The target is ribonuclease VapC from Halobacteria.

Target sequence: MGGCQTSVLVDIDRGGVDGKVAALDEAGRHAISIVTVTELRLGVDLQYERGTDRHQQAIDDLDRLLPRFDVLPISRPVATTAATIIATLRQAGRPLDDLHDAYIAATARTRDLPVLTANVDHFDRIDDLRVVDWETF

Starting binder sequence: NEMKEMMEEMLEELEEMLKEEKNGKIIRNILALIMLLKFLLEEDEDDNDEIFKVIYEEYKEAKEEVKEEEEEEKKQ

Structure prediction before any mutation:
Amino acid sequence: MGGCQTSVLVDIDRGGVDGKVAALDEAGRHAISIVTVTELRLGVDLQYERGTDRHQQAIDDLDRLLPRFDVLPISRPVATTAATIIATLRQAGRPLDDLHDAYIAATARTRDLPVLTANVDHFDRIDDLRVVDWETF
Amino acid sequence: NEMKEMMEEMLEELEEMLKEEKNGKIIRNILALIMLLKFLLEEDEDDNDEIFKVIYEEYKEAKEEVKEEEEEEKKQ
Repeated sequence: MGGCQTSVLVDIDRGGVDGKVAALDEAGRHAISIVTVTELRLGVDLQYERGTDRHQQAIDDLDRLLPRFDVLPISRPVATTAATIIATLRQAGRPLDDLHDAYIAATARTRDLPVLTANVDHFDRIDDLRVVDWETF
Repeated sequence: NEMKEMMEEMLEELEEMLKEEKNGKIIRNILALIMLLKFLLEEDEDDNDEIFKVIYEEYKEAKEEVKEEEEEEKKQ
């Protein structure tokens, strides 16, 4: 029974790799999108100058964190689903502010995973998605 | 083919825009488009047209946002 908890797709923003992520390791192995990995690396490069100790420390922190997850790729079903989400919302007059949310949702739907996020309201417009708030996890 | 050539030109332009851009939201959206374009360029599949149409619309929006940002800087 100890392995019965459903894995989640973790939606980490650039400021969100703190103690809550560490607690996930105790609950089992979870997933993260390659899009989120890329955004986290970009965030380090935008916040810290390459060649500085602070930049290196931030990279080291990511290198310790990211191997704890199953990193999920952009697959054709993910790409197709993400494009459909983006187009549908734009046609409805409710376009996404952040395109990466479509990737997260598409990955979650394709892999049948709930999304664990601090930004529940980002996903309110996206149908057929199980969303779990960090605050209640 | 002609769509592939368009995608390669769009990719080059987005990568150049990324070098100059400082707005984090715009950067993230440019990166999201780059990742999907690179996926499409690696995958020669029948339904790429549908995905491409979505990318093209969002690419036009990204260009307009960059242009608007540049105009605001000139007013200062």

All structures and binding effects described here are computed, and none has been measured.

Q: What do Arg28→Tyr, Asn29→Met and Ile51→Leu do to the starting binder?

A: They are predicted to destabilize the complex severely. In the parent sequence, Arg28 forms a salt bridge with target Asp98, Asn29 hydrogen-bonds to the target backbone at Asp97 and Leu99, and Ile51 rests on target Ala79, Thr80 and Ala83. The variant has no reliable docked structure, but losing those polar anchors is a plausible cause.

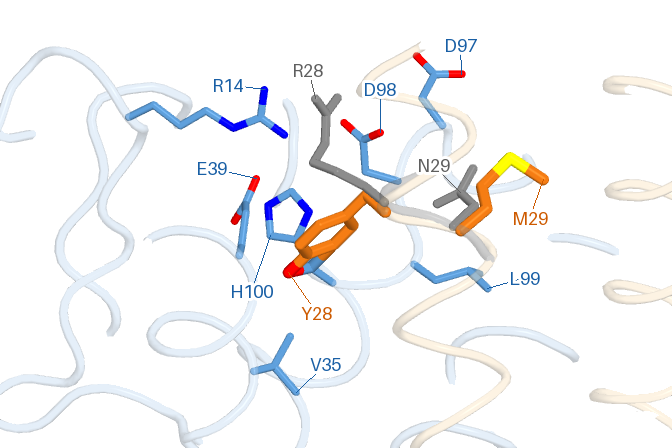
Arg28→Tyr and Asn29→Met near target Glu39 and Asp97 to His100, with old side chains gray, new ones orange and target residues blue. Here and below, any dashes link polar atoms that lie close in one sampled model; some don't hold up in repeat predictions, and the text doesn't count them.

Q: What about Ala32→Arg, Glu57→Asp and Glu61→Leu?

A: Predicted binding is far weaker. Binder Ala32 sits against target Tyr103, where arginine may not fit, and leucine cannot keep Glu61's salt bridge to target Arg90. Glu57 has no lasting contact. The variant's placement is too uncertain to test these ideas.

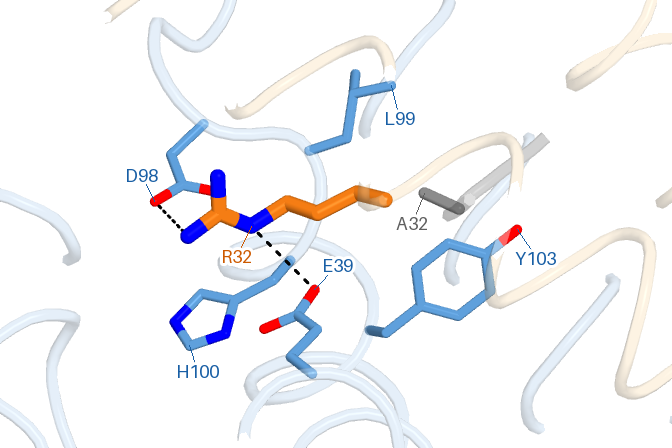
Ala32→Arg near target Leu99, His100 and Tyr103.

Q: How do Ile27→Phe and Val54→His fare?

A: The pair is predicted to be very damaging. Binder Ile27 lies against target Leu46, and Val54 against target Ala83 and Ile86. Rings may crowd these nonpolar contacts, though no dependable pose emerges.

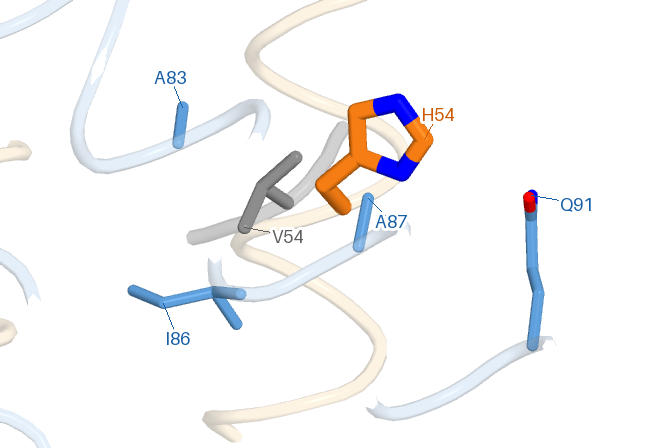
Val54→His near target Ala83, Ile86 and Ala87.

Q: What happens with Glu45→Asp and Ile51→Trp?

A: Predicted binding drops sharply. In the parent sequence, Glu45 touches target Arg76, and Ile51 fills the space over target Ala79, Thr80 and Ala83. Tryptophan may be too bulky there, but the variant cannot be placed with confidence.

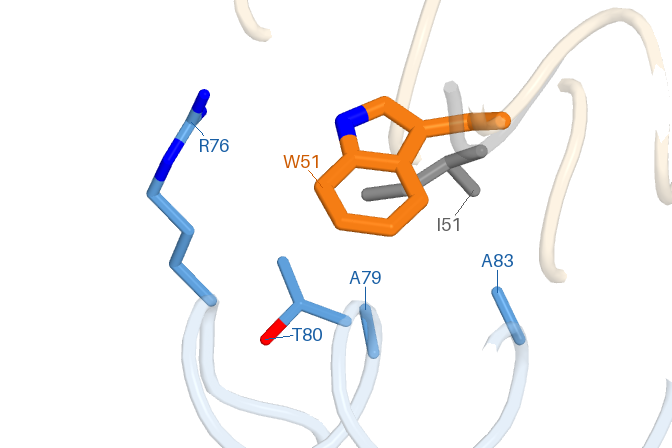
Ile51→Trp near target Ala79, Thr80 and Ala83.

Q: And Lys25→Ile with Ala32→Lys?

A: This variant is predicted to destabilize the complex greatly, and its pose is unresolved. Isoleucine removes the binder's positive charge beside target Asp97, while lysine, like arginine earlier, may be too long and charged to sit by target Tyr103.

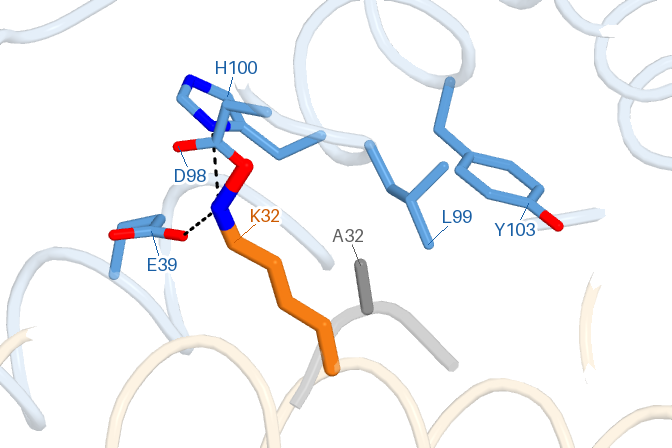
Ala32→Lys near target Leu99, His100 and Tyr103.

Q: What is the effect of Ala32→Val and Met35→His?

A: Predicted binding is stronger, and this variant becomes the parent sequence. Binder Val32 trades alanine's contact with target Tyr103 for packing against target Leu99 and His100. His35 keeps much of methionine's packing and adds a hydrogen bond to target Thr38. Either substitution could account for the gain.

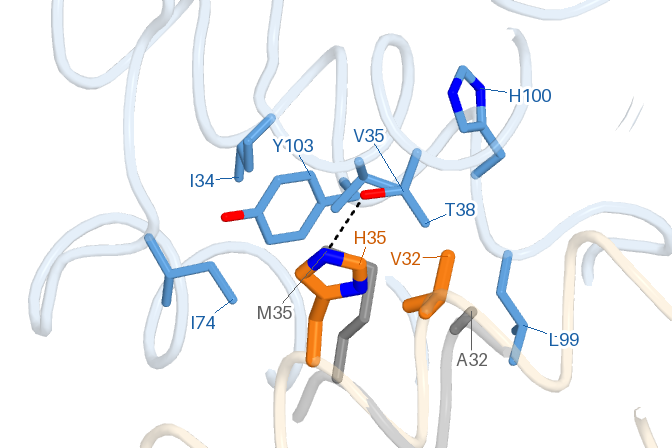
Met35→His and Ala32→Val near target Thr38, Leu99 and His100.

Q: How do Glu45→Gln, Ile51→Thr and Glu61→Leu compare?

A: They are predicted to be damaging. Binder residues 45 and 48 both lose hold of target Arg76, and the smaller, more polar Thr51 keeps only target Ala83 from isoleucine's patch. Position 61 just grazes target Arg90 before and after, so the other losses probably matter more.

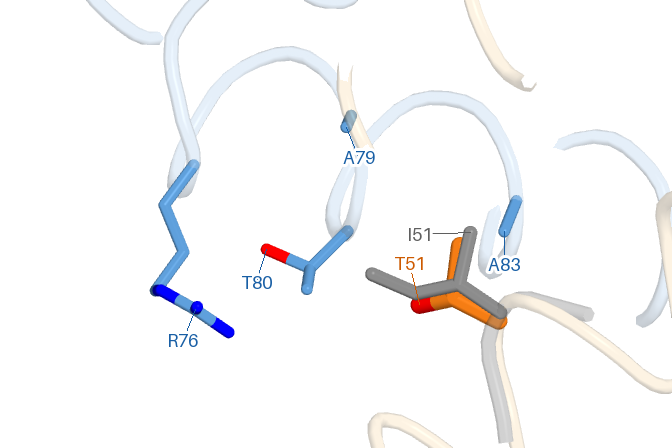
Ile51→Thr near target Ala79, Thr80 and Ala83.

Q: What do Gly24→Ile and Glu45→Asp bring?

A: They are predicted to be tolerated, with no clear gain, so the parent sequence stays. Binder Asp45 forms a salt bridge with target Arg76 while Asp47 loses its own, perhaps an even trade. Ile24, like glycine, only brushes target Arg14.

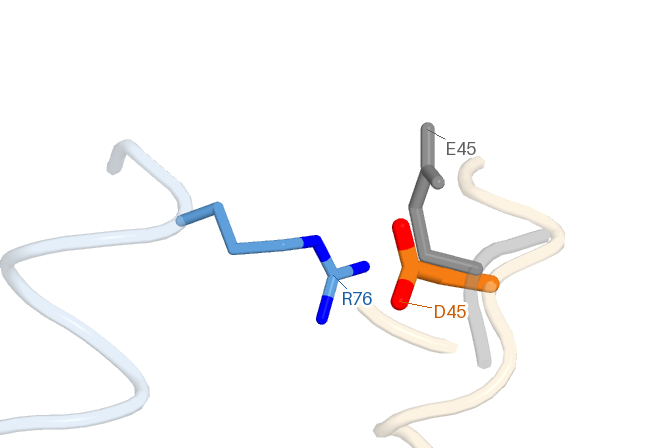
Glu45→Asp beside target Arg76.

Q: What follows from Glu45→Gln, Asn48→Gln and Glu61→Gln?

A: Predicted binding is much weaker. Target Arg76 loses its packing with binder residue 45, its hydrogen bond from residue 48 and its salt bridge with Asp47. Position 61 remains marginal, which suggests that the polar grip on Arg76 is what matters here.

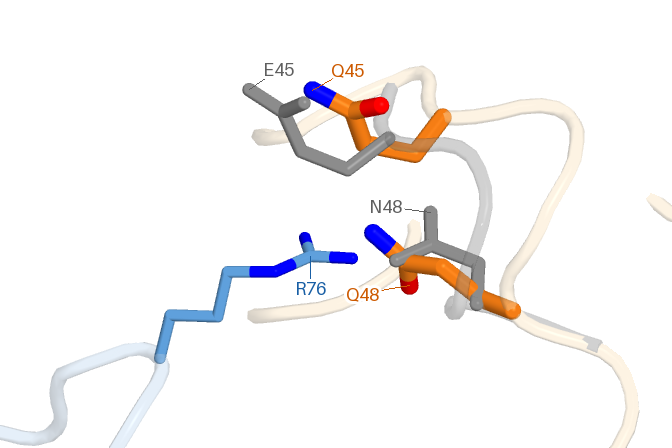
Asn48→Gln and Glu45→Gln beside target Arg76.

Q: How does the binder respond to Leu18→Met, Gly24→Ala and Phe39→Ile?

A: The set is predicted to destabilize the complex. Binder Met18 loses leucine's contact with target Leu42, and Ala24 hardly reaches the target. Ile39 covers target Ile74, Arg76 and Ala79 but misses Ser75, which the broader ring reached. His35's hydrogen bond to target Thr38 also disappears, so the cost may be shared.

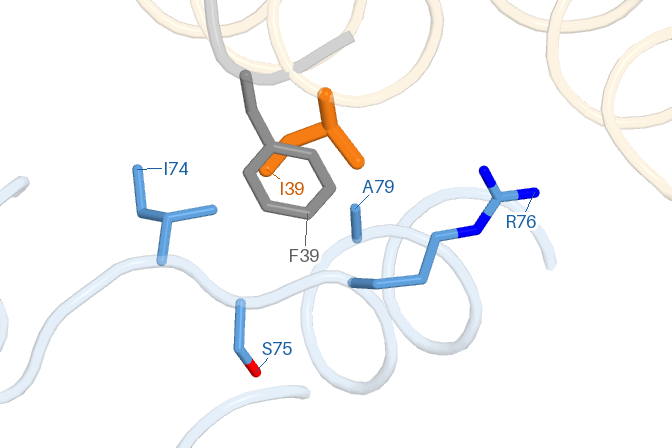
Phe39→Ile near target Ile74, Ser75, Arg76 and Ala79.

Q: What about Leu31→Ile, Leu36→Met and Glu45→Asp?

A: These are predicted to stabilize the complex, and all are carried forward. Binder Ile31 keeps target Thr38 and Glu39 but releases Leu42, Met36 stays on target Ala79, and Asp45 again takes over Asp47's salt bridge to target Arg76. Nearby, Val32 gains target Tyr103 and His35 gains target Ile34, so the binder's second helix may sit more snugly.

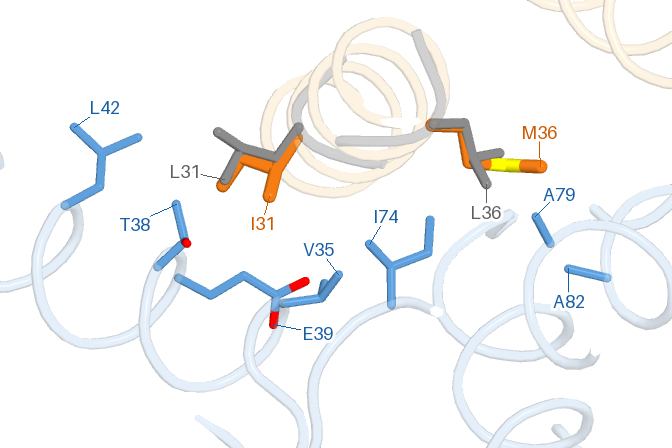
Leu31→Ile and Leu36→Met near target Thr38, Glu39 and Ala79.

Q: What do Arg28→Lys, Ile31→Val and Ala62→Leu do?

A: Predicted binding is essentially unchanged, and they are not kept. Binder Lys28 still lies against target Glu39 and His100 but lacks arginine's salt bridges to target Asp98 and Asp101. Val31 preserves isoleucine's contacts, and position 62 stays off the interface. New packing by Val54 on target Ala87 and Glu61 on target Arg90 may compensate.

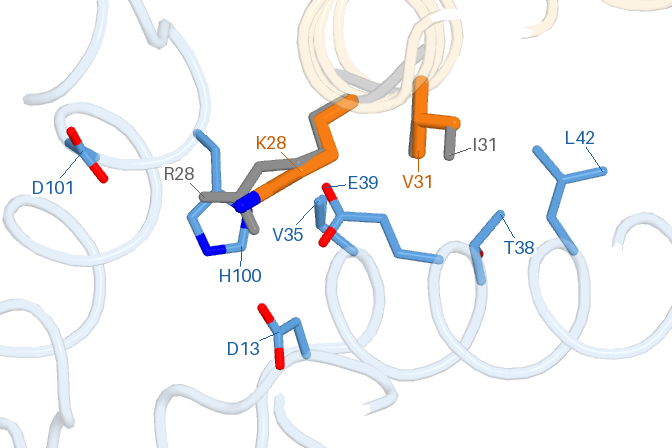
Arg28→Lys and Ile31→Val near target Thr38, Glu39, His100 and Asp101.

Q: How do Asn1→Ser, Gly24→Ile and Asp44→Pro fare?

A: The combination is predicted to be advantageous and becomes the parent sequence. Binder Ser1 makes no steady contact, Ile24 skims target Arg14 and Leu46, and Pro44 skims target Arg76. The clearer gains lie elsewhere: Ile27 packs against target Leu46, Arg28 hydrogen-bonds to target His100, and the Glu43 backbone bonds to target Arg76. Proline may steady that loop, though it is never tested alone.

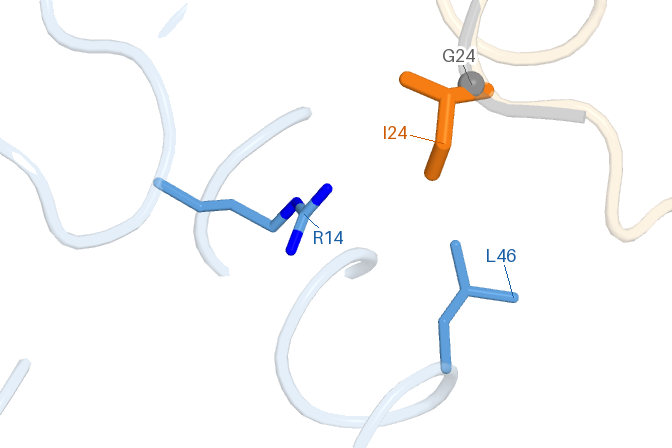
Gly24→Ile near target Arg14 and Leu46.

Q: What happens with Ile27→Ala and Glu57→Arg?

A: Predicted binding stays about level, so the parent sequence stands. Binder Ala27 gives up target Leu46, while Arg57 newly lies against target Arg90 despite their like charges. Glu61 also gains contact with that arginine, possibly offsetting the loss.

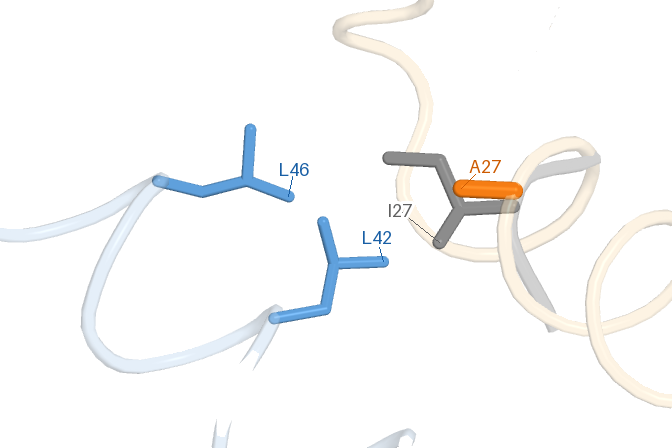
Ile27→Ala near target Leu42 and Leu46.

Q: And Ile24→Val, Phe39→Leu and Glu43→Ala?

A: They are predicted to be highly damaging. Binder Val24 loses only glancing contacts, and Ala43 keeps the backbone bond to target Arg76. Leu39, however, no longer reaches target Ala79, nor does Ile51, and Met36 leaves target Ile74. The phenylalanine ring may hold this nonpolar cluster together.

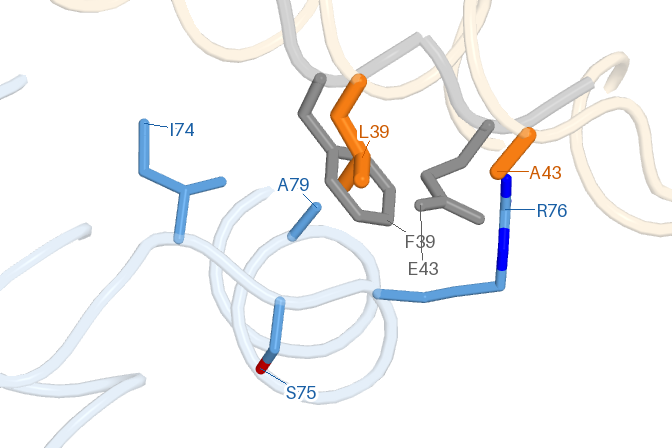
Phe39→Leu and Glu43→Ala near target Ile74, Arg76 and Ala79.

Q: What is the effect of Lys25→Asn, Ile31→Val and Glu58→Trp?

A: Predicted binding is weaker. Binder Trp58 keeps glutamate's packing on target Ile86 and Leu99 but forfeits the salt bridge to target Arg90. Target Asp97 loses both its contact with residue 25 and its backbone bond from Asn29. Val31 retains its contacts and appeared in a neutral variant, so the polar losses are likelier causes.

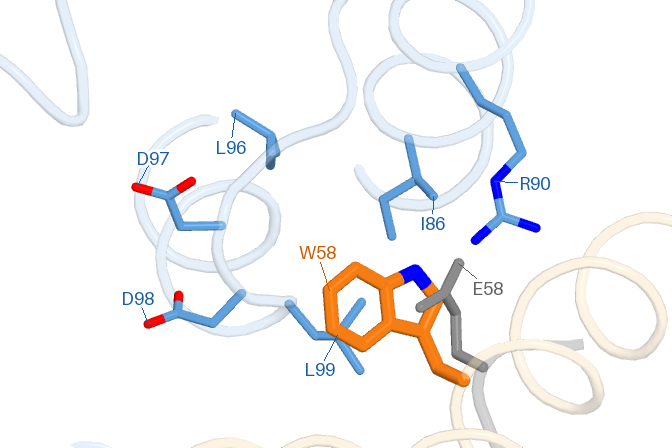
Glu58→Trp near target Ile86, Arg90 and Leu99.

Q: How do Leu18→Glu and Met36→Trp compare?

A: The pair is predicted to destabilize the complex. Binder Trp36 leaves target Ile74, spreads across Ala79, Ala82, Ala83 and Ile86, and hydrogen-bonds to the Ala79 backbone. Meanwhile, charged Glu18 scarcely meets target Leu42, and Ile27 loses target Leu46. Those nonpolar losses may outweigh the added contact, or the large ring may itself fit poorly.

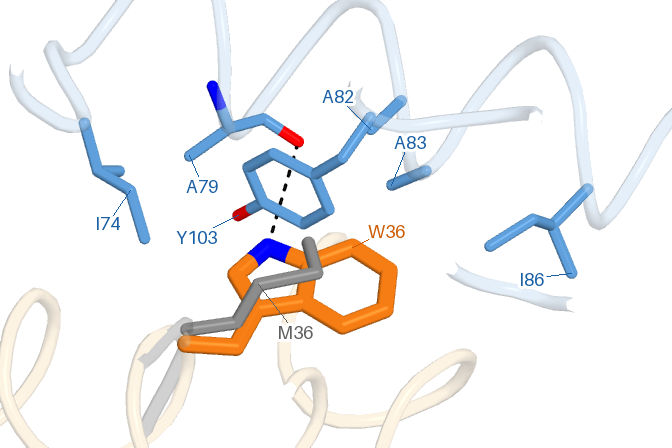
Met36→Trp near target Ala79, Ala82, Ala83 and Ile86.

Q: What do Val32→Tyr and Asn48→Trp do?

A: Predicted binding is far weaker. Binder Tyr32 meets target Leu99 and Tyr103 just as valine did, so its bulk adds no partners. Trp48 leans on target Arg76 without asparagine's hydrogen bond, and that arginine also loses the Glu43 backbone bond and Asp45's packing. Disruption of this network is a plausible cause.

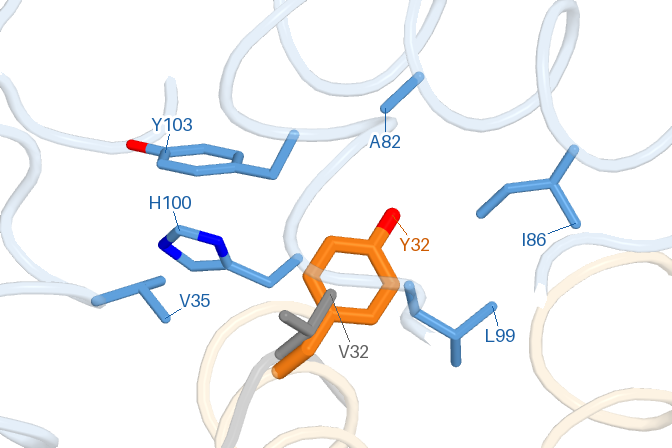
Val32→Tyr near target Leu99 and Tyr103.

The best design carries Asn1→Ser, Gly24→Ile, Leu31→Ile, Ala32→Val, Met35→His, Leu36→Met, Asp44→Pro and Glu45→Asp. Its modelled interface is confident, and its predicted binding is far stronger than the starting binder's.

Final binder sequence: SEMKEMMEEMLEELEEMLKEEKNIKIIRNIIVLIHMLKFLLEEPDDDNDEIFKVIYEEYKEAKEEVKEEEEEEKKQ

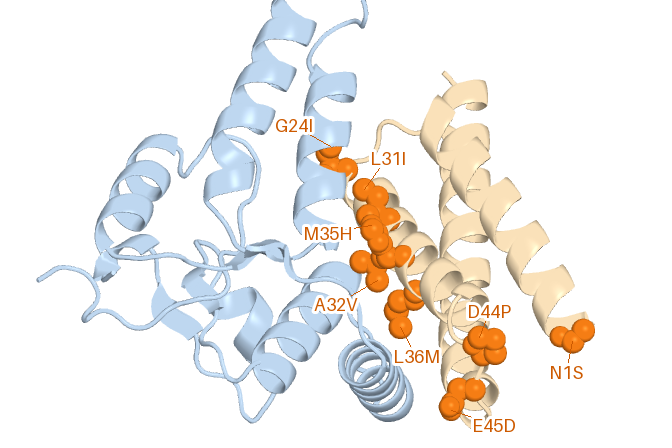
The whole final complex, with the target pale blue, the binder pale orange and side chains that differ from the start as orange spheres.

So what does VapC want from a binder? Because substitutions come in groups, each preference is an inference. The predictions favor a close-fitting, mostly nonpolar core: binder Val32 against target Leu99 and Tyr103, Met36 and aromatic Phe39 over target Ile74 and Ala79, and aliphatic Ile51 and Val54 around target Ala83. Binder Ile31 and His35 flank target Thr38, the histidine supplying a hydrogen bond, and Leu18 covers target Leu42.

Around that core, they favor matched polar partners: binder Asp45, Asn48 and the Glu43 backbone for target Arg76, Glu58 for target Arg90, and Lys25, a basic residue at 28 and Asn29 for the target's Asp97 to Leu99 stretch. They disfavor long or bulky side chains at binder position 32, large rings at 51, smaller replacements for Phe39, and substitutions that loosen the hold on target Arg76.